The target is a DUF3572 family protein from Alphaproteobacteria. The site of interest is a mostly helical surface that mixes hydrophobic, polar and charged side chains.

Target sequence: MDKDRAEIISINCLSFIAADEKYLAGYLNLTGTDIYQLKKNTENPDEMPSILASVLDYLMQNETYLIEFSEVYEVDPTDIQKARRLFPGADLF

The binder is an antibody Fv with a heavy chain (HC) and a light chain (LC), and it starts as: VH: EVQLVESGGVLVKPGGSLKLSCAASGFNFSDYRMSWVRQTPEKRLEWVATILKKKDKTYYTDDVKGRFTVSRDNARNNLFLQMSHLRSEDTGIYYCSRNEGSMEIDFWGRGTTLTVSS VL: DIQMTQSPTSLSVSVGETVTITCRISENSYFNYAWYQQKEGKSPQLLVYAGSKLADGVPSRFSGSGSGTQYSLKINSLQSEDFGNYYCQHAHVKGSTFGGGTKVEIK

Numbering runs sequentially along each chain. Binder residues are marked HC or LC, and unmarked residues belong to the target. Every structure and binding outcome here comes from computation rather than experiment. The starting design is the current lead until a variant improves on it.

## Trial 1: HC 52 and LC 32

HC Leu52 rests against Val72 and Glu74, and LC Asn32 hydrogen-bonds to Ser15. If HC Leu52Ala/LC Asn32Gln is introduced, binding is predicted to weaken. The variant cannot be placed reliably on the target. Lost leucine packing is a plausible cause, but the two effects cannot be separated.

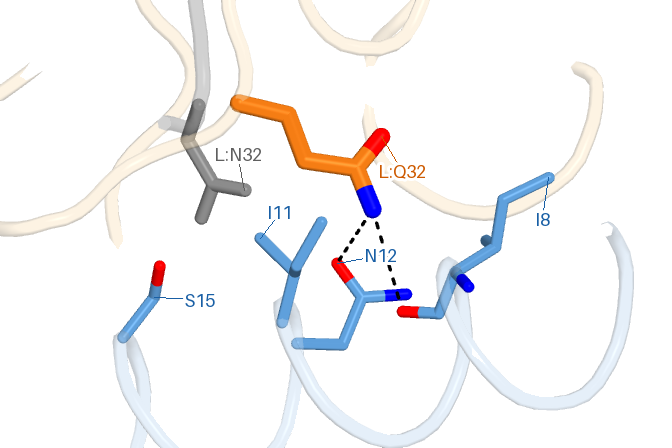
LC Asn32Gln, with the old side chain in gray, the new one in orange and target Ile8, Ile11, Asn12 and Ser15 in blue. In every panel, a dashed line is a polar contact in that particular model; the description keeps to bonds found in a majority of the models.

## Trial 2: LC 28 and LC 30

LC Asn28 grazes Lys39, while LC Tyr30 lies against Leu14, Ala18 and Thr42. Engineered into the current lead, LC Asn28Glu/LC Tyr30Leu greatly loosens predicted binding. No dependable complex emerges. Leucine may be unable to cover the patch that the broad aromatic ring spans, though the added charge could also matter.

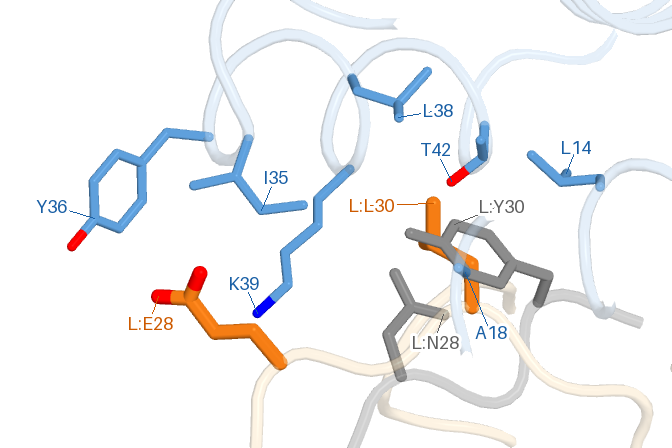
LC Asn28Glu/LC Tyr30Leu with target Leu14, Ala18, Lys39 and Thr42.

## Trial 3: HC 101 and LC 32

HC Gly101Asp/LC Asn32Ile replaces a glycine whose backbone hydrogen-bonds to Asn12, along with the partner of Ser15. The computed verdict is an impaired binder, of uncertain placement. Isoleucine's side chain cannot hydrogen-bond, which may account for part of the loss.

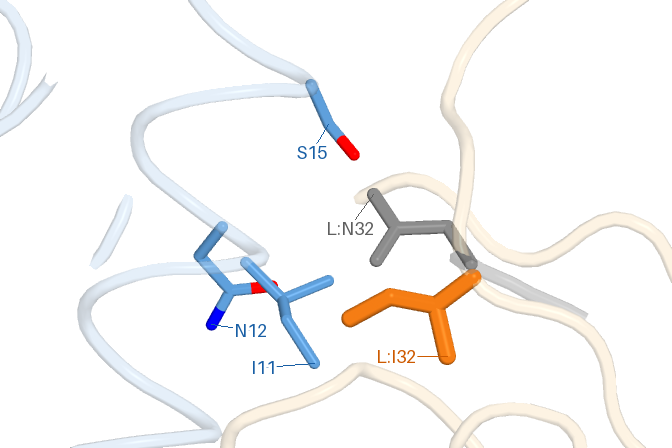
LC Asn32Ile with target Ile11, Asn12 and Ser15.

## Trial 4: LC 30 and LC 93

LC Tyr30 covers Leu14, Ala18 and Thr42, and LC Val93 meets Val72 and Tyr73. Introduced into the binder, LC Tyr30Ser/LC Val93Met gives a severely compromised predicted affinity. The new contacts are unresolved. A second large loss on removing the ring suggests that it matters, although neither trial isolates it.

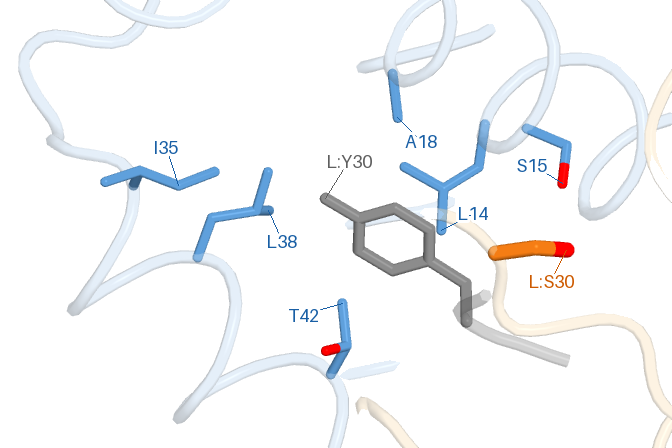
LC Tyr30Ser, laid onto the earlier design's pose, with target Leu14, Ser15, Ala18 and Thr42.

## Trial 5: HC 33 and HC 102

HC Arg33 only brushes Val72, Tyr73 and Glu74, while HC Ser102 hydrogen-bonds to Asn12. Taken as a pair, HC Arg33Ser/HC Ser102Phe appears to strongly disfavor modelled binding. The model finds no convincing arrangement. Losing a positive charge near Glu74 could hurt, as could forcing a bulky ring into a polar contact.

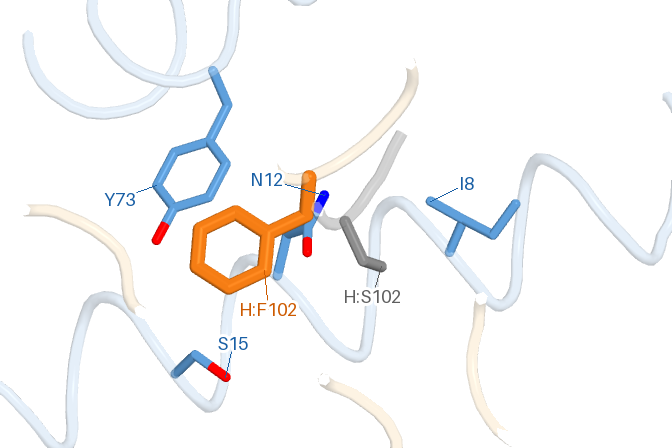
HC Ser102Phe with target Ile8, Asn12, Ser15 and Tyr73.

## Trial 6: HC 33

HC Arg33Gly removes the side chain that skims Val72, Tyr73 and Glu74. If this substitution alone is introduced, binding is expected to weaken sharply. No trustworthy pose results. The arginine evidently matters more than its light contacts suggest, perhaps through attraction to Glu74 or support of neighboring binder loops.

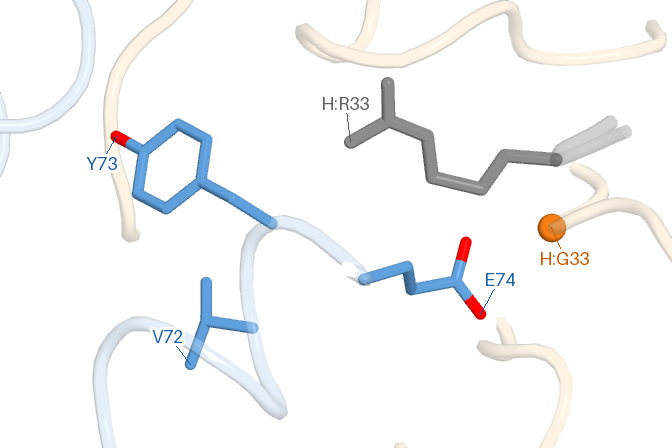
HC Arg33Gly with target Val72, Tyr73 and Glu74.

## Trial 7: HC 103

HC Met103, in CDR-H3, makes no lasting contact with the target. Engineered into the current lead, HC Met103Gly greatly loosens computed binding. The pose becomes uncertain, and direct contacts do not explain why. Glycine may make the loop too flexible to present its other residues well.

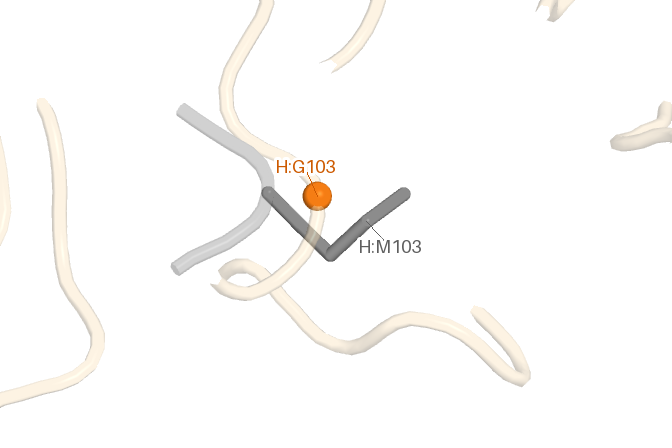
HC Met103Gly, with no target residue near enough to draw.

## Trial 8: LC 31 and LC 32

LC Phe31Leu/LC Asn32Ser alters one residue that leans on Ile11 and Met48 and another that hydrogen-bonds to Ser15. The predicted verdict is an equivalent binder, so the pair is not adopted. Leucine reaches the same hydrophobic partners and serine keeps the hydrogen bond. Each probably preserves enough of the original chemistry in this setting.

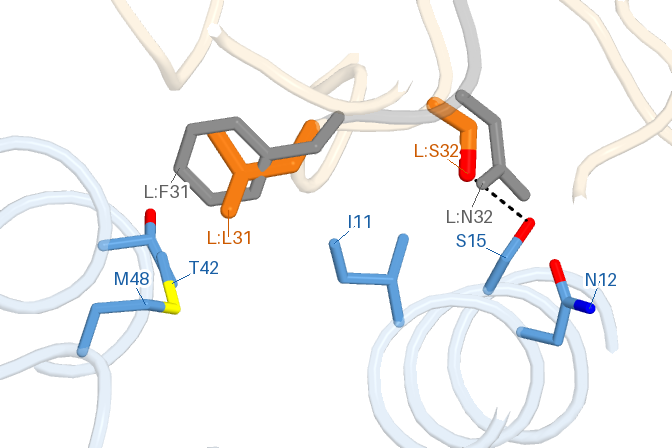
LC Phe31Leu/LC Asn32Ser with target Ile11, Ser15 and Met48.

## Trial 9: HC 33 and HC 53

HC Arg33 lightly touches Val72 through Glu74, and HC Lys53 lies along Glu74, making a backbone hydrogen bond to it. Introduced together, HC Arg33Leu/HC Lys53Asn gives a much poorer predicted affinity. The geometry is unsettled. Both substitutions remove positive charge near Glu74, though losing the arginine might be enough.

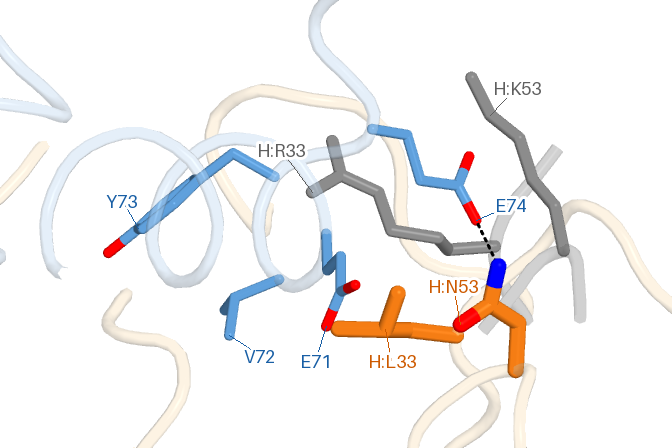
HC Arg33Leu/HC Lys53Asn with target Glu71, Val72, Tyr73 and Glu74.

## Trial 10: LC 32

LC Asn32Arg puts a long, charged side chain in place of the amide that bonds to Ser15. Taken on its own, it appears to heavily disfavor computed binding. No reliable complex is found. Since asparagine and serine are both accommodated, arginine's size or charge is the likely problem.

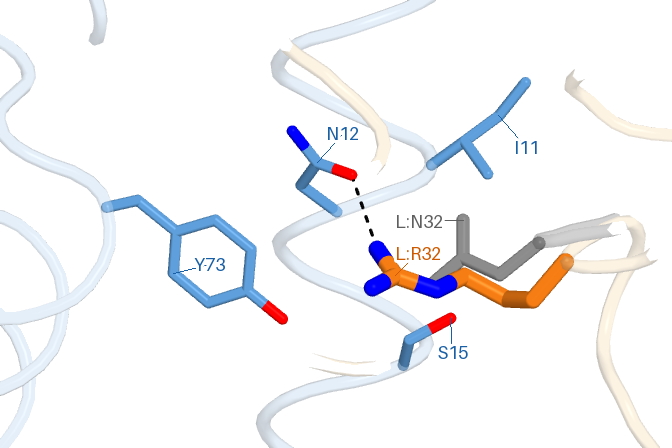
LC Asn32Arg with target Ile11, Asn12, Ser15 and Tyr73.

## Trial 11: HC 33

HC Arg33Tyr places an aromatic ring where arginine grazes Val72, Tyr73 and Glu74. If it is introduced, predicted binding falls steeply. The binder again lacks a well-defined position. A large side chain is apparently insufficient here, which points toward arginine's charge or hydrogen-bonding geometry.

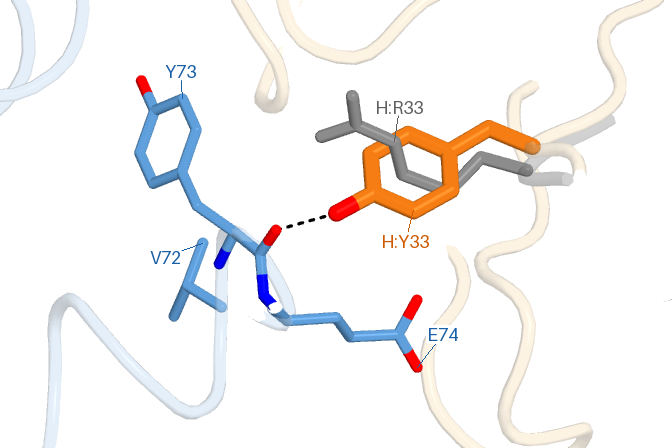
HC Arg33Tyr with target Val72, Tyr73 and Glu74.

## Trial 12: HC 101 and LC 93

HC Gly101 bonds through its backbone to Asn12, and LC Val93 sits against Val72 and Tyr73. Engineered into the current lead, HC Gly101Arg/LC Val93Pro tightens predicted binding, and both substitutions are carried forward. Arginine keeps the backbone bond and adds packing against Ile8. Proline retains valine's partners and may stiffen CDR-L3 in a useful shape. Either could supply the gain.

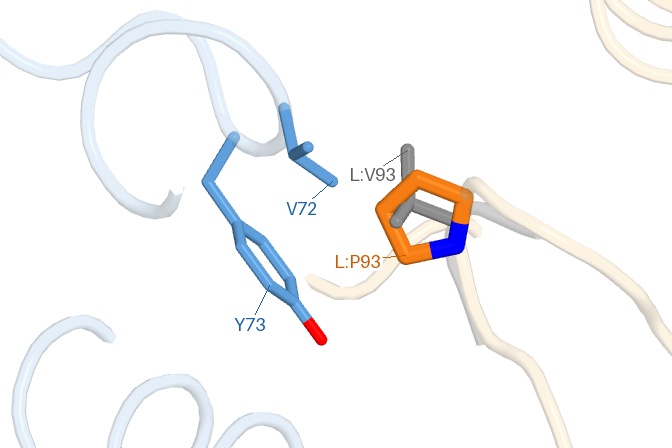
LC Val93Pro with target Val72 and Tyr73.

## Trial 13: HC 101

HC Arg101Asp reverses the charge of the residue now touching Ile8 and bonding to Asn12. The modelled verdict is an equivalent binder, and arginine stays. Aspartate keeps the backbone bond but loses Ile8. Elsewhere, HC Arg33 gains a salt bridge to Glu74 and LC Asn28 meets Ile35, which may compensate. This tolerance hints that LC Pro93 contributes to the previous gain.

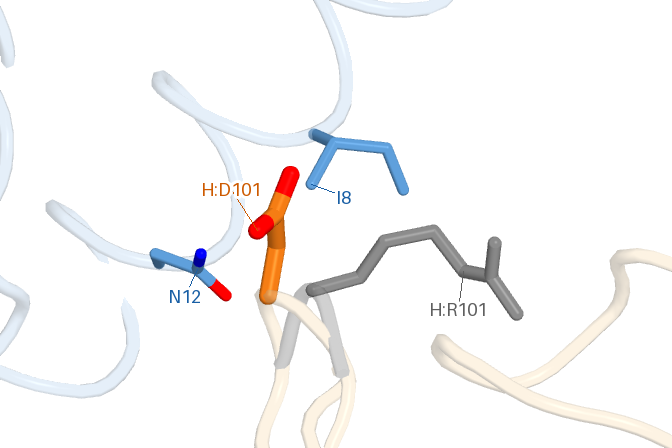
HC Arg101Asp with target Ile8 and Asn12.

## Trial 14: LC 32 and LC 53

LC Asn32 hydrogen-bonds to Ser15, while LC Lys53 forms a salt bridge with Glu7 and touches Ile8. Introduced into the binder, LC Asn32Gln/LC Lys53Tyr gives an improved predicted affinity, and this variant becomes the current lead.

Glutamine hydrogen-bonds to Asn12 and rests on Ser15. Tyrosine lies against Asp4 and Ile8 and hydrogen-bonds to Glu7. HC Arg33 gains bonds to Glu74 and the Val72 backbone, while HC Lys54 loses its backbone bond to Glu74. Glutamine's reach and tyrosine's broad face may both help. The result also casts suspicion on HC Leu52Ala in trial 1, though the backgrounds differ.

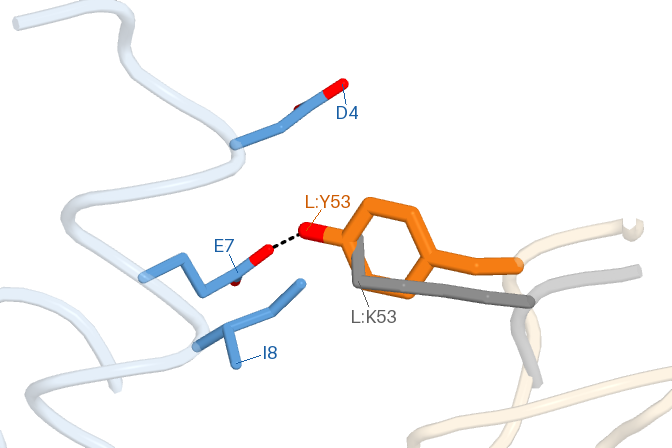
LC Lys53Tyr with target Asp4, Glu7 and Ile8.

## Trial 15: LC 31

In the current lead, LC Phe31 has no consistent target contact. Taken on its own, LC Phe31Leu appears to disfavor modelled binding, so phenylalanine stays. Leucine does touch Ile11, leaving the loss unexplained by contacts. Its tolerance in trial 8, beside LC Ser32, suggests that the effect depends on the surrounding residues.

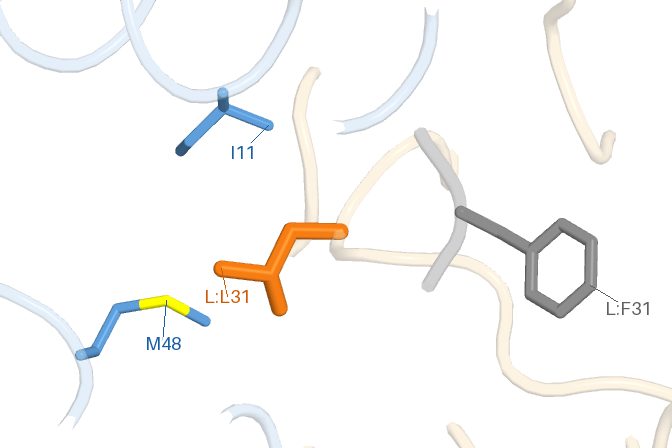
LC Phe31Leu, with the old binder laid onto the new pose, beside target Ile11 and Met48.

## Trial 16: HC 33 and LC 32

HC Arg33 now forms a salt bridge with Glu74 and bonds to the Val72 backbone, while LC Gln32 engages Asn12 and Ser15. If HC Arg33Asn/LC Gln32Leu is introduced, binding is predicted to weaken greatly. No credible pose remains. The likely cost is polar bonding at both positions, since asparagine lacks the charge and leucine the amide.

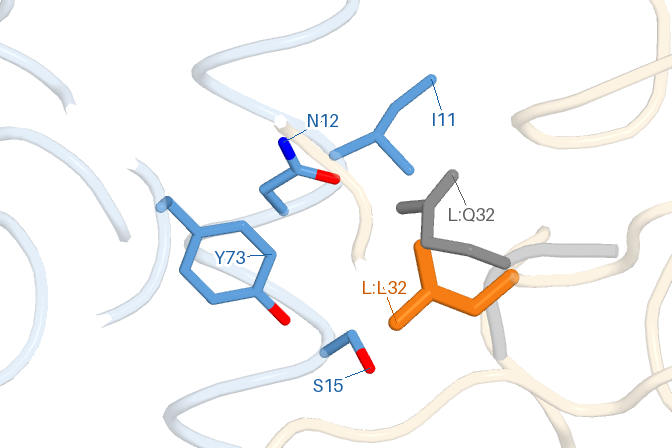
LC Gln32Leu with target Ile11, Asn12, Ser15 and Tyr73.

## Trial 17: HC 103

HC Met103 now makes glancing contact with Tyr73. Engineered into the current lead, HC Met103Asn tightens computed binding and is kept.

Asparagine has no persistent target contact, but hydrogen bonds shift elsewhere. LC Gln32 gains one to Tyr73, the LC Ser29 backbone gains one to Ser15, and HC Arg33 switches from the backbone of Val72 to that of Tyr73. HC Arg101 loses its bond to Asn12. The benefit seems indirect, perhaps a resettling of the loop without the flexibility that glycine brings.

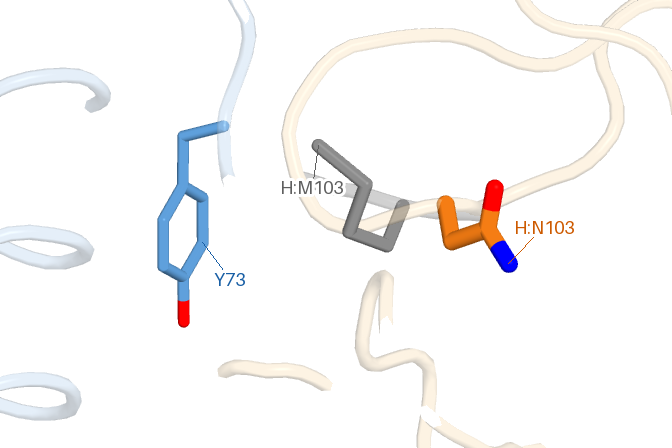
HC Met103Asn with target Tyr73.

## Trial 18: HC 102

HC Ser102Gly removes a small side chain that now only skims Asn12 and Tyr73. The predicted verdict is a severely impaired binder, and serine stays. Glycine still brushes Tyr73, but LC His92 loses its hydrogen bond to that residue, LC Ala50 leaves Ile8, and HC Arg33 returns from the Tyr73 backbone to that of Val72. Serine may hold CDR-H3 in a shape on which these contacts depend.

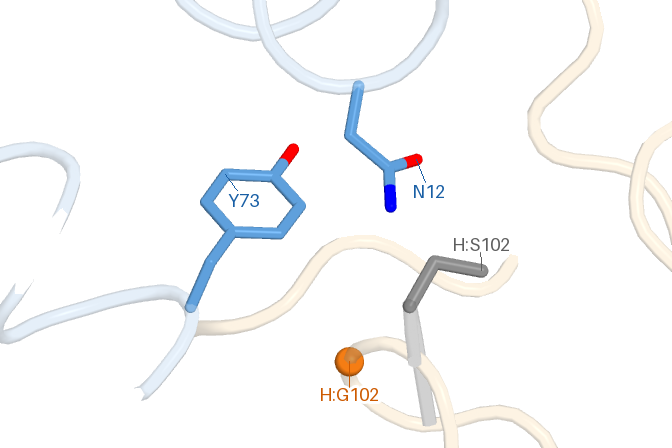
HC Ser102Gly with target Asn12 and Tyr73.

## What the predictions favor

The best design overall comes from trial 17 and carries HC Gly101Arg/HC Met103Asn/LC Asn32Gln/LC Lys53Tyr/LC Val93Pro. It is predicted to bind far better than the start, with a confidently modelled interface.

Final sequence: VH: EVQLVESGGVLVKPGGSLKLSCAASGFNFSDYRMSWVRQTPEKRLEWVATILKKKDKTYYTDDVKGRFTVSRDNARNNLFLQMSHLRSEDTGIYYCSRNERSNEIDFWGRGTTLTVSS VL: DIQMTQSPTSLSVSVGETVTITCRISENSYFQYAWYQQKEGKSPQLLVYAGSYLADGVPSRFSGSGSGTQYSLKINSLQSEDFGNYYCQHAHPKGSTFGGGTKVEIK

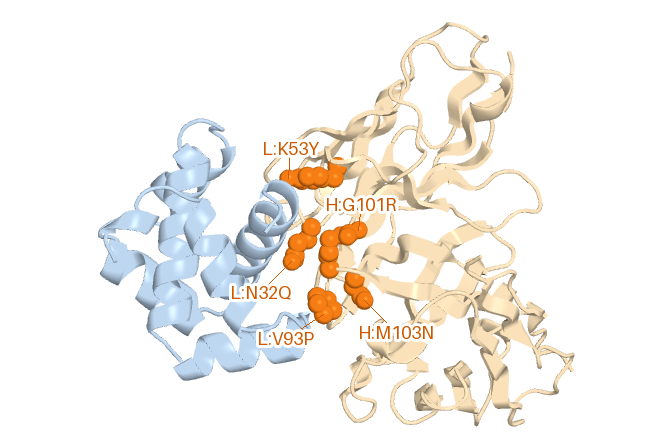
The whole final complex, with the target in pale blue, the binder in pale orange and side chains that differ from the start as orange spheres.

The predictions favor aromatic side chains against the target's helices: LC Tyr30 over Leu14, Ala18 and Thr42, LC Phe31 by Ile11 and Met48, and LC Tyr53 on Asp4 and Ile8 with a hydrogen bond to Glu7. Support for both tyrosines comes from paired substitutions. The polar group of Asn12, Ser15 and Tyr73 suits a neutral hydrogen-bonding residue at LC 32, glutamine in the best design.

From Val72 to Glu74, the clearest preference is for HC Arg33, as every variant lacking it is predicted to bind far worse. HC Leu52 and HC Lys53 also meet Glu74, LC His92 bonds to Tyr73, and the compact, nonpolar LC Pro93 covers Val72 and Tyr73. In CDR-H3, HC 101 accepts either charge, while HC Ser102 and HC Asn103 are favored despite little direct contact.

The predictions argue against replacing HC Arg33, shrinking the CDR-L1 aromatics, putting arginine or, less certainly, a hydrophobic residue at LC 32, and placing glycine at HC 102 or HC 103.